Client: The target is a nuclear transport factor 2 family protein from an unclassified Bradyrhizobium: MPSRARLDEFIAVVVSGDHAGAIERYYTEDATMQENSAPPRVGRDVLVGQERATLDRVSDVVTTCVSSVLEGDRVAIHWIFDFTYPSGKTMRIDEVAMQEWRGDRIFRERFFYEPPKKA

The starting design is an 80-residue minibinder: PTEEELEEFREEMEKLEELMEELEEAEEEAKRSDDDEVLERFHYYFMMALAAGAQIRELFPGLAERNPVHRYFRRRYLGQ

Backbone model:
């Protein structure tokens, strides 16, 4: 079970914009991330590499924790990410992360957000 | 690899290829539009393609490593 202090520490790292560092420090080696109903992505090193690829495409990210809930080994966090691209264009992601922790590390995570409108 | 394994690999690669078409289309549209919806579509299909590509590597690591479309995806979008 994560303590509230451990969870708050993780949230602070993500809010700092160091999303890849948060994965390195707070996830298990075999952790998974799932985007909506897509197949889960497996392995901390894979997840770090993918997060770095995402961040390398933007010039800035502003990360907001709207709220969080902790109950036993389960955590829910409402995130807002405001990305700025090198062109100056911006994009907002508004999502909920559902997490299962094992000890002080995240073992499983699923993100929920609305798919883009077509056209 | 068995014929069944090769057919399953082709099916999964088709899913990735369809997502890549959407991803590439959104990327091109972003060059001519300031609309947040275009960037949201790009991000969405980027994440879907990451998931599909990662599943293929998990299920068929040797085939994925050698496949030219999967290699293009890794180089173009993951810097690998």
């Amino acid at each position: 079970m994560p303590s509230r202090a451990r969870l708050d520490e993780f949230i602070a790292v993500v809010v700092s914009g160091d999303h890849a560092g948060a994965i390195e420090r707070y996830y298990t080696e075999d952790a998974t991330m799932q985007e909506n109903s897509a197949p889960p992505r497996v392995g901390r090193d894979v997840l770090v590499g993918q997060e770095r690829a995402t961040l390398d495409r933007v010039s800035d990210v502003v990360t907001t924790c709207v709220s969080s809930v902790l109950e036993g080994d389960r955590v829910a966090i409402h995130w807002i990410f405001d990305f700025t691209y090198p062109s100056g264009k911006t994009m907002r992601i508004d999502e909920v992360a559902m997490q299962e922790w094992r000890g002080d590390r995240i073992f499983r995570e699923r993100f929920f957000y609305e798919p883009p409108k077509k056209a | 690899p068995t014929e069944e394994e090769l057919e399953e690999f082709r099916e999964e690669m088709e899913k990735l290829e369809e997502l890549m078409e959407e991803l590439e289309e959104a990327e091109e549209e972003a060059k001519r539009s300031d609309d947040d919806e275009v960037l949201e579509r790009f991000h969405y299909y980027f994440m879907m393609a990451l998931a599909a590509g990662a599943q293929i590597r998990e299920l068929f690591p040797g085939l994925a490593e050698r496949n030219p479309v999967h290699r293009y995806f890794r180089r173009r979008y993951l810097g690998q």

How does it sit?

Consultant: Every structure and outcome here comes from prediction, with no measurement of binding behind it. The binder lays its second helix across the target. Near one end, its Leu39, Glu40 and His43 gather around target Met91. Further along, binder Tyr44 meets target Tyr113, Pro115 and Pro116, while binder Phe42, Phe46 and Leu50 face the target helix bearing Gln50 and Arg57. The binder's Glu27 and Asp34 form salt bridges with target Arg57 and Lys89, respectively.

Client: Taking the best design so far as the parent each time, what does Tyr44Met do?

Consultant: It comes out far behind in the prediction. Tyr44 rests against the target loop carrying Tyr113, Pro115 and Pro116, and with methionine the binder cannot be placed reliably. Those three rings probably suit a flat aromatic partner better than a flexible chain.

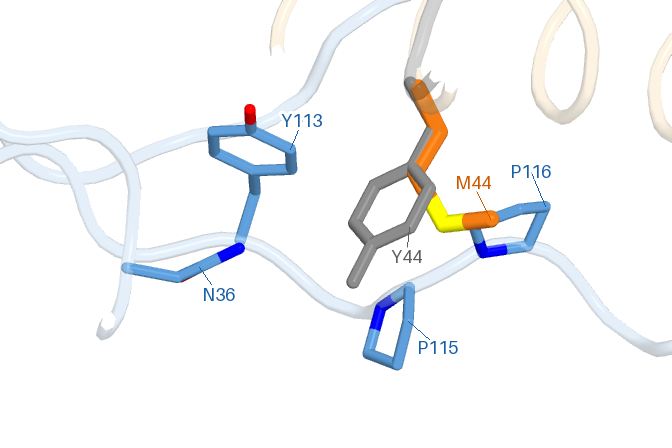
Tyr44Met laid onto the parent's pose, with the old side chain gray, the new one orange and target Tyr113, Pro115 and Pro116 blue. Each close-up shows one of several predicted models, with close polar atoms joined by dashes; the text follows the consensus of the predictions, so the two can differ.

Client: And Leu50Asp?

Consultant: That swap is predicted to be strongly deleterious. Leucine lies against target Gln50, whereas the aspartate variant finds no dependable pose. Putting a short, charged group where water is partly excluded is probably costly.

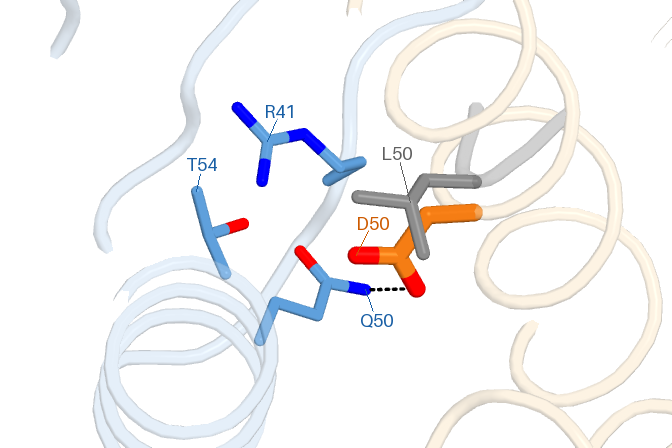
Leu50Asp beside target Arg41, Gln50 and Thr54.

Client: What about Leu39Lys?

Consultant: It falls far behind in the prediction. Leucine nestles among target Tyr85, Lys89 and Met91, and with lysine the placement becomes uncertain. The likely problem is a positive charge on a greasy patch that already holds a lysine.

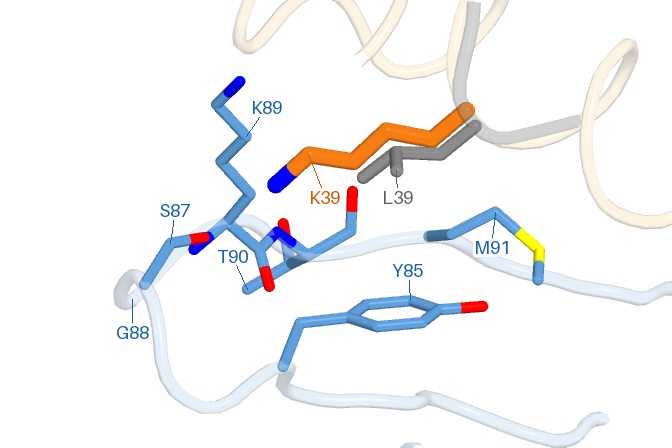
Leu39Lys laid onto the parent's pose, near target Tyr85, Lys89 and Met91.

Client: How does His43Val fare?

Consultant: The predicted effect is strongly deleterious. Histidine covers Met91 and Ile93 on a target strand, and the valine variant has no trustworthy pose. Valine may be too short to span them, and its branching suits helices poorly.

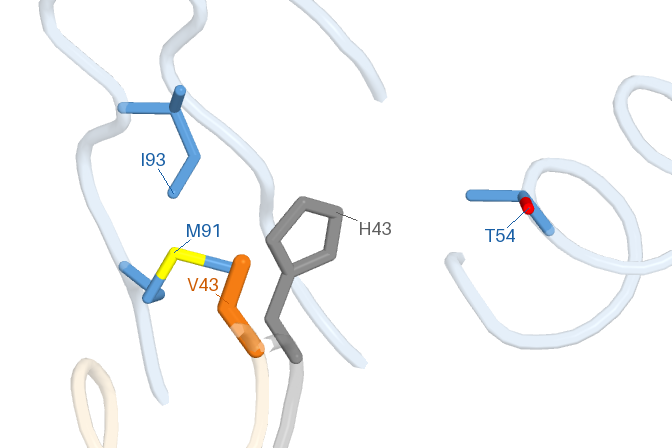
His43Val laid onto the parent's pose, near target Thr54, Met91 and Ile93.

Client: What happens with Glu40Tyr?

Consultant: It comes out far ahead in the prediction and becomes the parent. Glutamate touches only target Met91. Tyrosine keeps that contact, reaches target Glu114 and Pro116, and hydrogen-bonds to the Glu114 backbone. Binder Glu37 also gains a hydrogen bond to the backbone of target Lys117. A long ring with a polar tip seems well suited to bridging strand and loop.

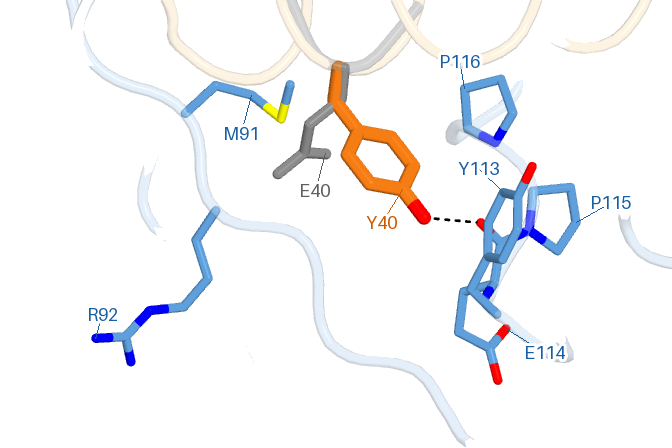
Glu40Tyr among target Met91, Glu114 and Pro116.

Client: And Ala52Gln on that parent?

Consultant: It is predicted to be neutral and is not kept. Alanine has no lasting target contact, and glutamine only grazes target Pro39. The salt bridge from binder Asp34 to target Lys89 reappears, without evident benefit.

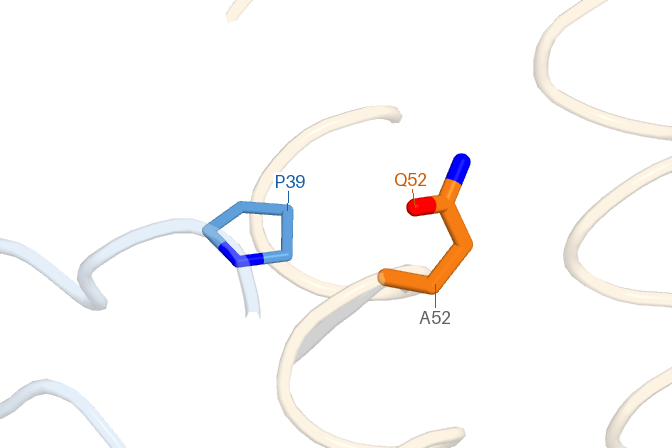
Ala52Gln beside target Pro39.

Client: What about Tyr40Leu together with Met47Arg?

Consultant: The pair lands far behind in the prediction. Leucine touches target Ile93 and Pro116 but gives up Met91 and the Glu114 hydrogen bond. Where Met47 leans on target Glu35, arginine forms salt bridges with target Glu35 and Glu51, yet also approaches the positive target Arg41. Lost packing and repulsion could both contribute, and this variant cannot separate them.

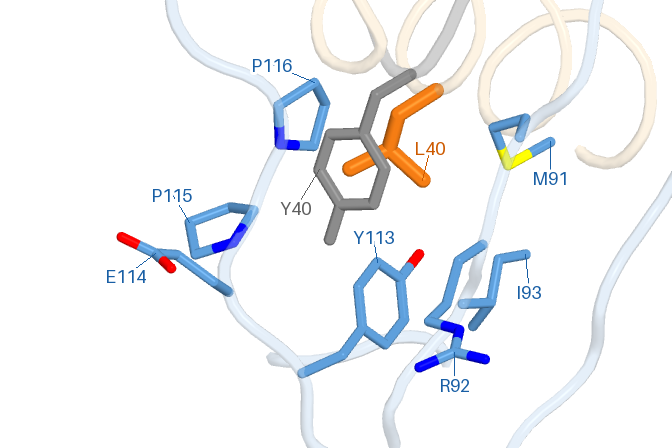
Tyr40Leu with target Met91, Ile93, Glu114 and Pro116.

Client: How about Glu37Gln?

Consultant: It is predicted to be deleterious. Glutamate hydrogen-bonds to the backbone of target Lys117, while glutamine lies against target Glu114 in a changed pose. The negative charge may help position the binder beside that lysine.

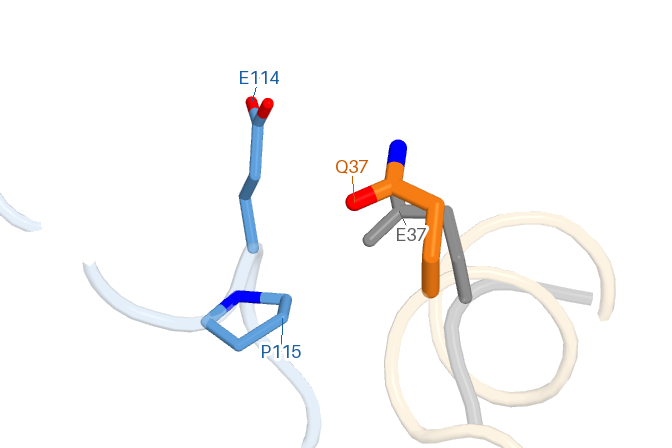
Glu37Gln near target Glu114 and Pro115, with the parent laid onto the new pose.

Client: And Glu58His?

Consultant: The prediction puts it far behind. Neither side chain keeps a contact with the target, yet the binder sits differently. The local contacts do not explain this result.

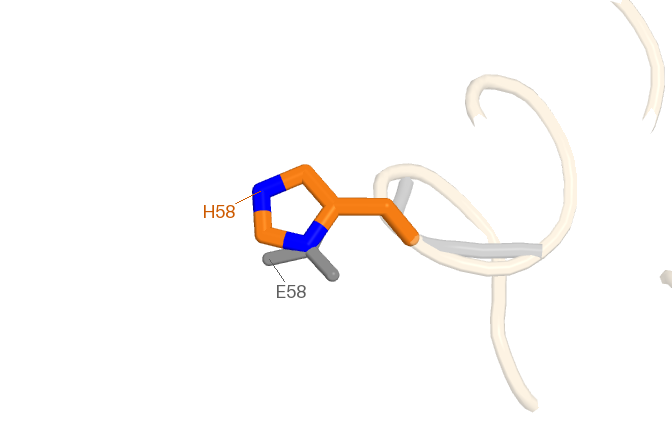
Glu58His with the parent laid onto the new pose and no target residue close enough to draw.

Client: What does Phe46Tyr do?

Consultant: It is predicted to be strongly deleterious. Phenylalanine presses against target Thr54 and Arg57, but tyrosine has no stable partner and the pose changes. The original site may lack room or a hydrogen-bond partner for the added hydroxyl.

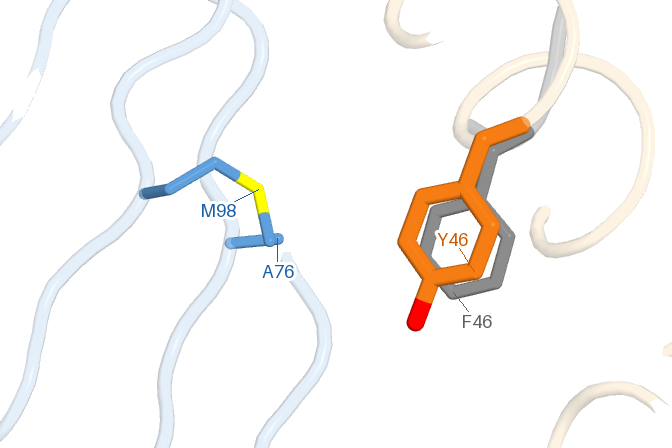
Phe46Tyr with target Ala76 and Met98, the parent laid onto the new pose.

Client: And Tyr77Gln, in the binder's fourth helix?

Consultant: This variant comes out far behind in the prediction. Tyrosine only brushes target Ala53 and Arg57, and glutamine holds neither. However, binder Phe42 and Phe46 also lose target Arg57, and binder Glu37 loses its backbone bond to target Lys117. The ring may therefore support neighbouring contacts.

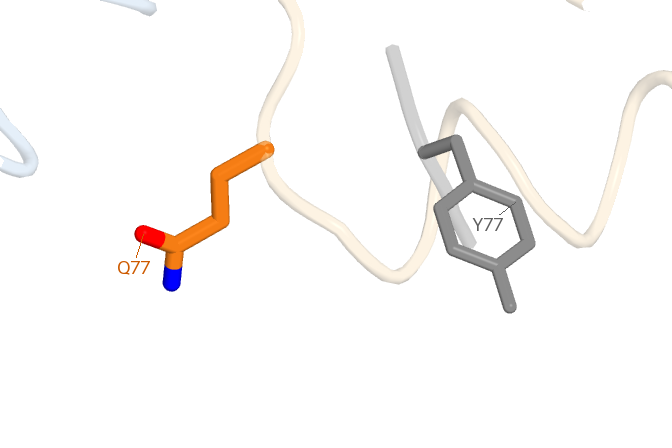
Tyr77Gln with the parent laid onto the new pose and no target residue within drawing range.

Client: What about Met48Gln?

Consultant: A strongly deleterious effect is predicted. Methionine fits against target Glu35 and Ala38, which glutamine scarcely reaches. Binder Glu37 trades its backbone bond to target Lys117 for a salt bridge, and some packing appears elsewhere. Those gains apparently cannot replace methionine's nonpolar fit.

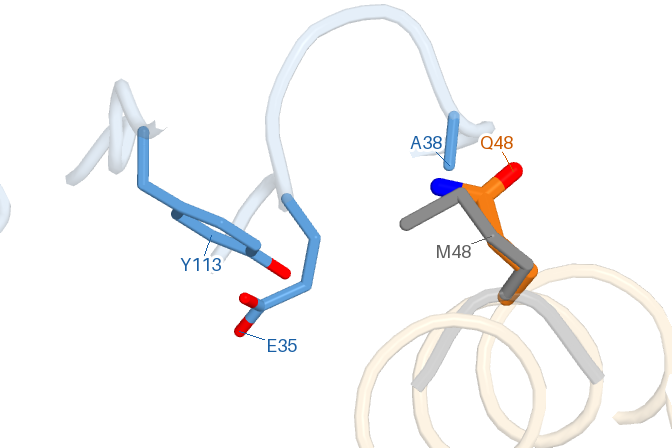
Met48Gln beside target Glu35, Ala38 and Tyr113.

Client: How does Tyr40Ile fare?

Consultant: It ends up far behind the parent in the prediction. Isoleucine retains only target Met91, and the backbone bonds to target Glu114 and Lys117 both disappear. This suggests that hydrophobicity alone is insufficient without tyrosine's reach and hydroxyl.

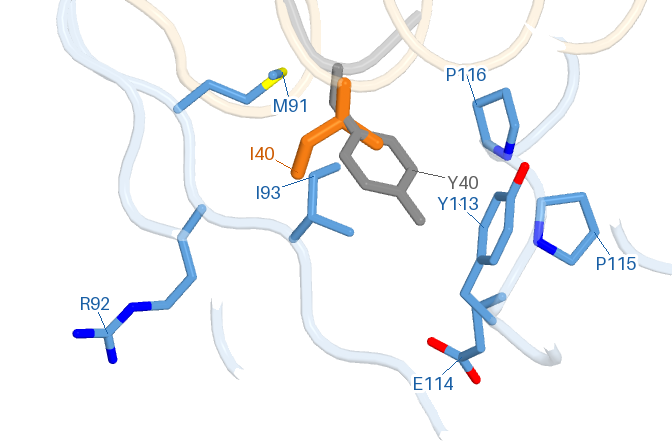
Tyr40Ile with target Met91, Glu114 and Pro116.

Client: And Tyr40Arg with Arg74Tyr?

Consultant: Together they are predicted to be deleterious. Arg40 keeps only target Met91, while Tyr74 skims target Gln50 from a previously unengaged position on the fourth helix. Hydrogen bonds appear elsewhere, but binder Tyr44 loses target Tyr113 and binder Phe46 loses target Arg57. A poorer hold on the loop is a plausible cause, though neither swap is isolated.

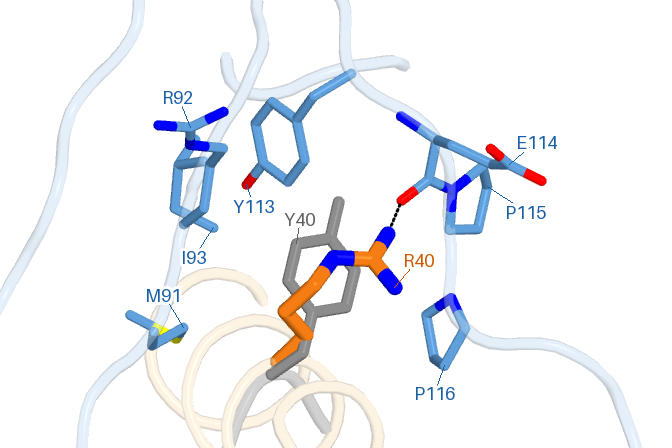
Tyr40Arg with target Met91, Arg92, Glu114 and Pro116.

Client: What does Ala51Ser do?

Consultant: It is predicted to be beneficial and joins Tyr40 in the parent. Alanine touches target Arg41, whereas serine settles against target Pro39. Binder Asp34 regains its salt bridge to target Lys89, and binder Tyr77 gains a backbone hydrogen bond with target Arg57. A small polar group may suit this loop, although the benefit could be indirect.

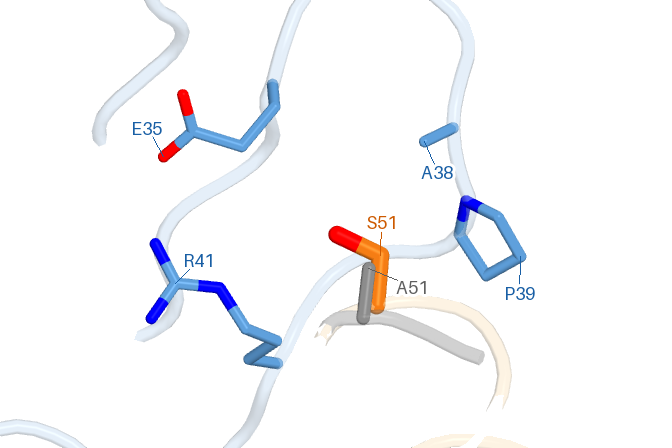
Ala51Ser near target Ala38, Pro39 and Arg41.

Client: How about Ala52Gln with Ser51 present?

Consultant: It comes out level in the prediction, so alanine stays. Again glutamine just brushes target Pro39 where alanine has no steady partner, which suggests a peripheral position.

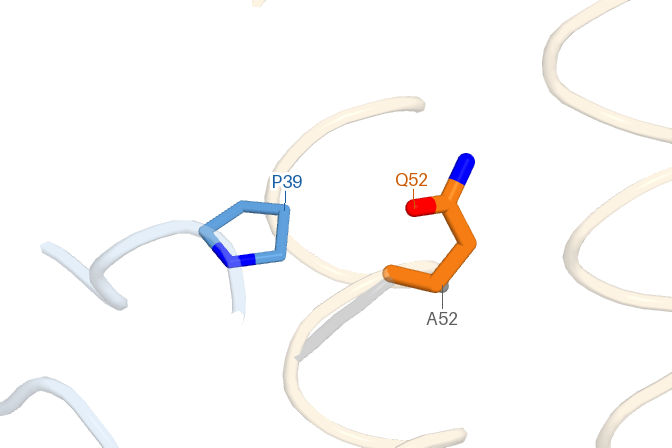
Ala52Gln next to target Pro39.

Client: And Phe42Ser with Glu58Arg?

Consultant: The pair comes out ahead in the prediction and is kept. Serine replaces the ring's packing against target Arg57 with a hydrogen bond, and Arg58 reaches target Val42 where glutamate has no partner. Binder Glu27 regains its salt bridge to target Arg57, while binder Tyr40 and Phe46 add target Ile93 and Ala53, respectively. Some packing against target Pro39 and Arg41 is lost. Polar partners may suit Arg57, and the binder arginine's length may help, but neither swap can take the credit alone.

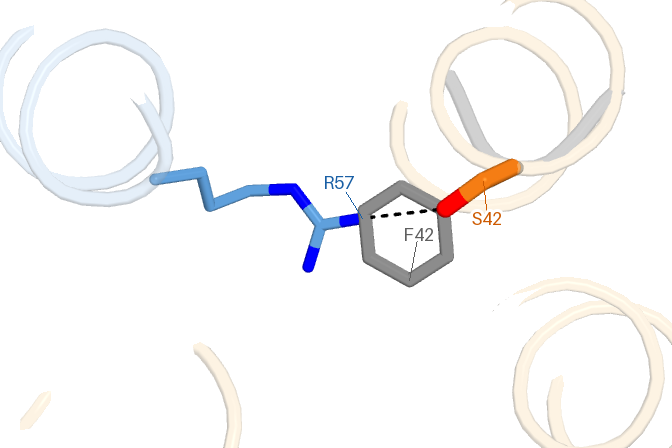
Phe42Ser beside target Arg57.

Client: Which design is best overall?

Consultant: The one carrying Glu40Tyr, Phe42Ser, Ala51Ser and Glu58Arg, which comes out far ahead of the start in the prediction, with a confidently modelled interface: PTEEELEEFREEMEKLEELMEELEEAEEEAKRSDDDEVLYRSHYYFMMALSAGAQIRRLFPGLAERNPVHRYFRRRYLGQ

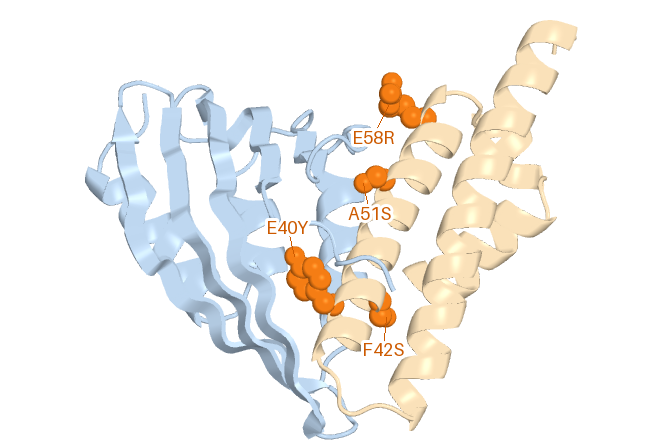
The final complex, with the target pale blue, the binder pale orange and side chains that differ from the start as orange spheres.

Client: So what does this target want from a binder?

Consultant: The predictions favor an interface carried by the second helix. Binder Leu39 and His43 supply a greasy side chain and a ring around target Met91. Tyrosines at binder positions 40 and 44 cover the target's proline-bearing loop, with Tyr40 and the acidic Glu37 bonding to its backbone. Binder Phe46, Met48 and Leu50 are best left nonpolar, and Tyr77 aromatic. A small serine is favored at binder position 51, as are Ser42 and Arg58 when taken together, while position 52 accepts alanine or glutamine.

On the binder, the predictions disfavor lysine at 39, aspartate at 50, removing the rings at 40, 43, 44 or 77, and histidine at 58. They also disfavor changes that look mild, namely a hydroxyl on Phe46 or glutamine at 37 or 48.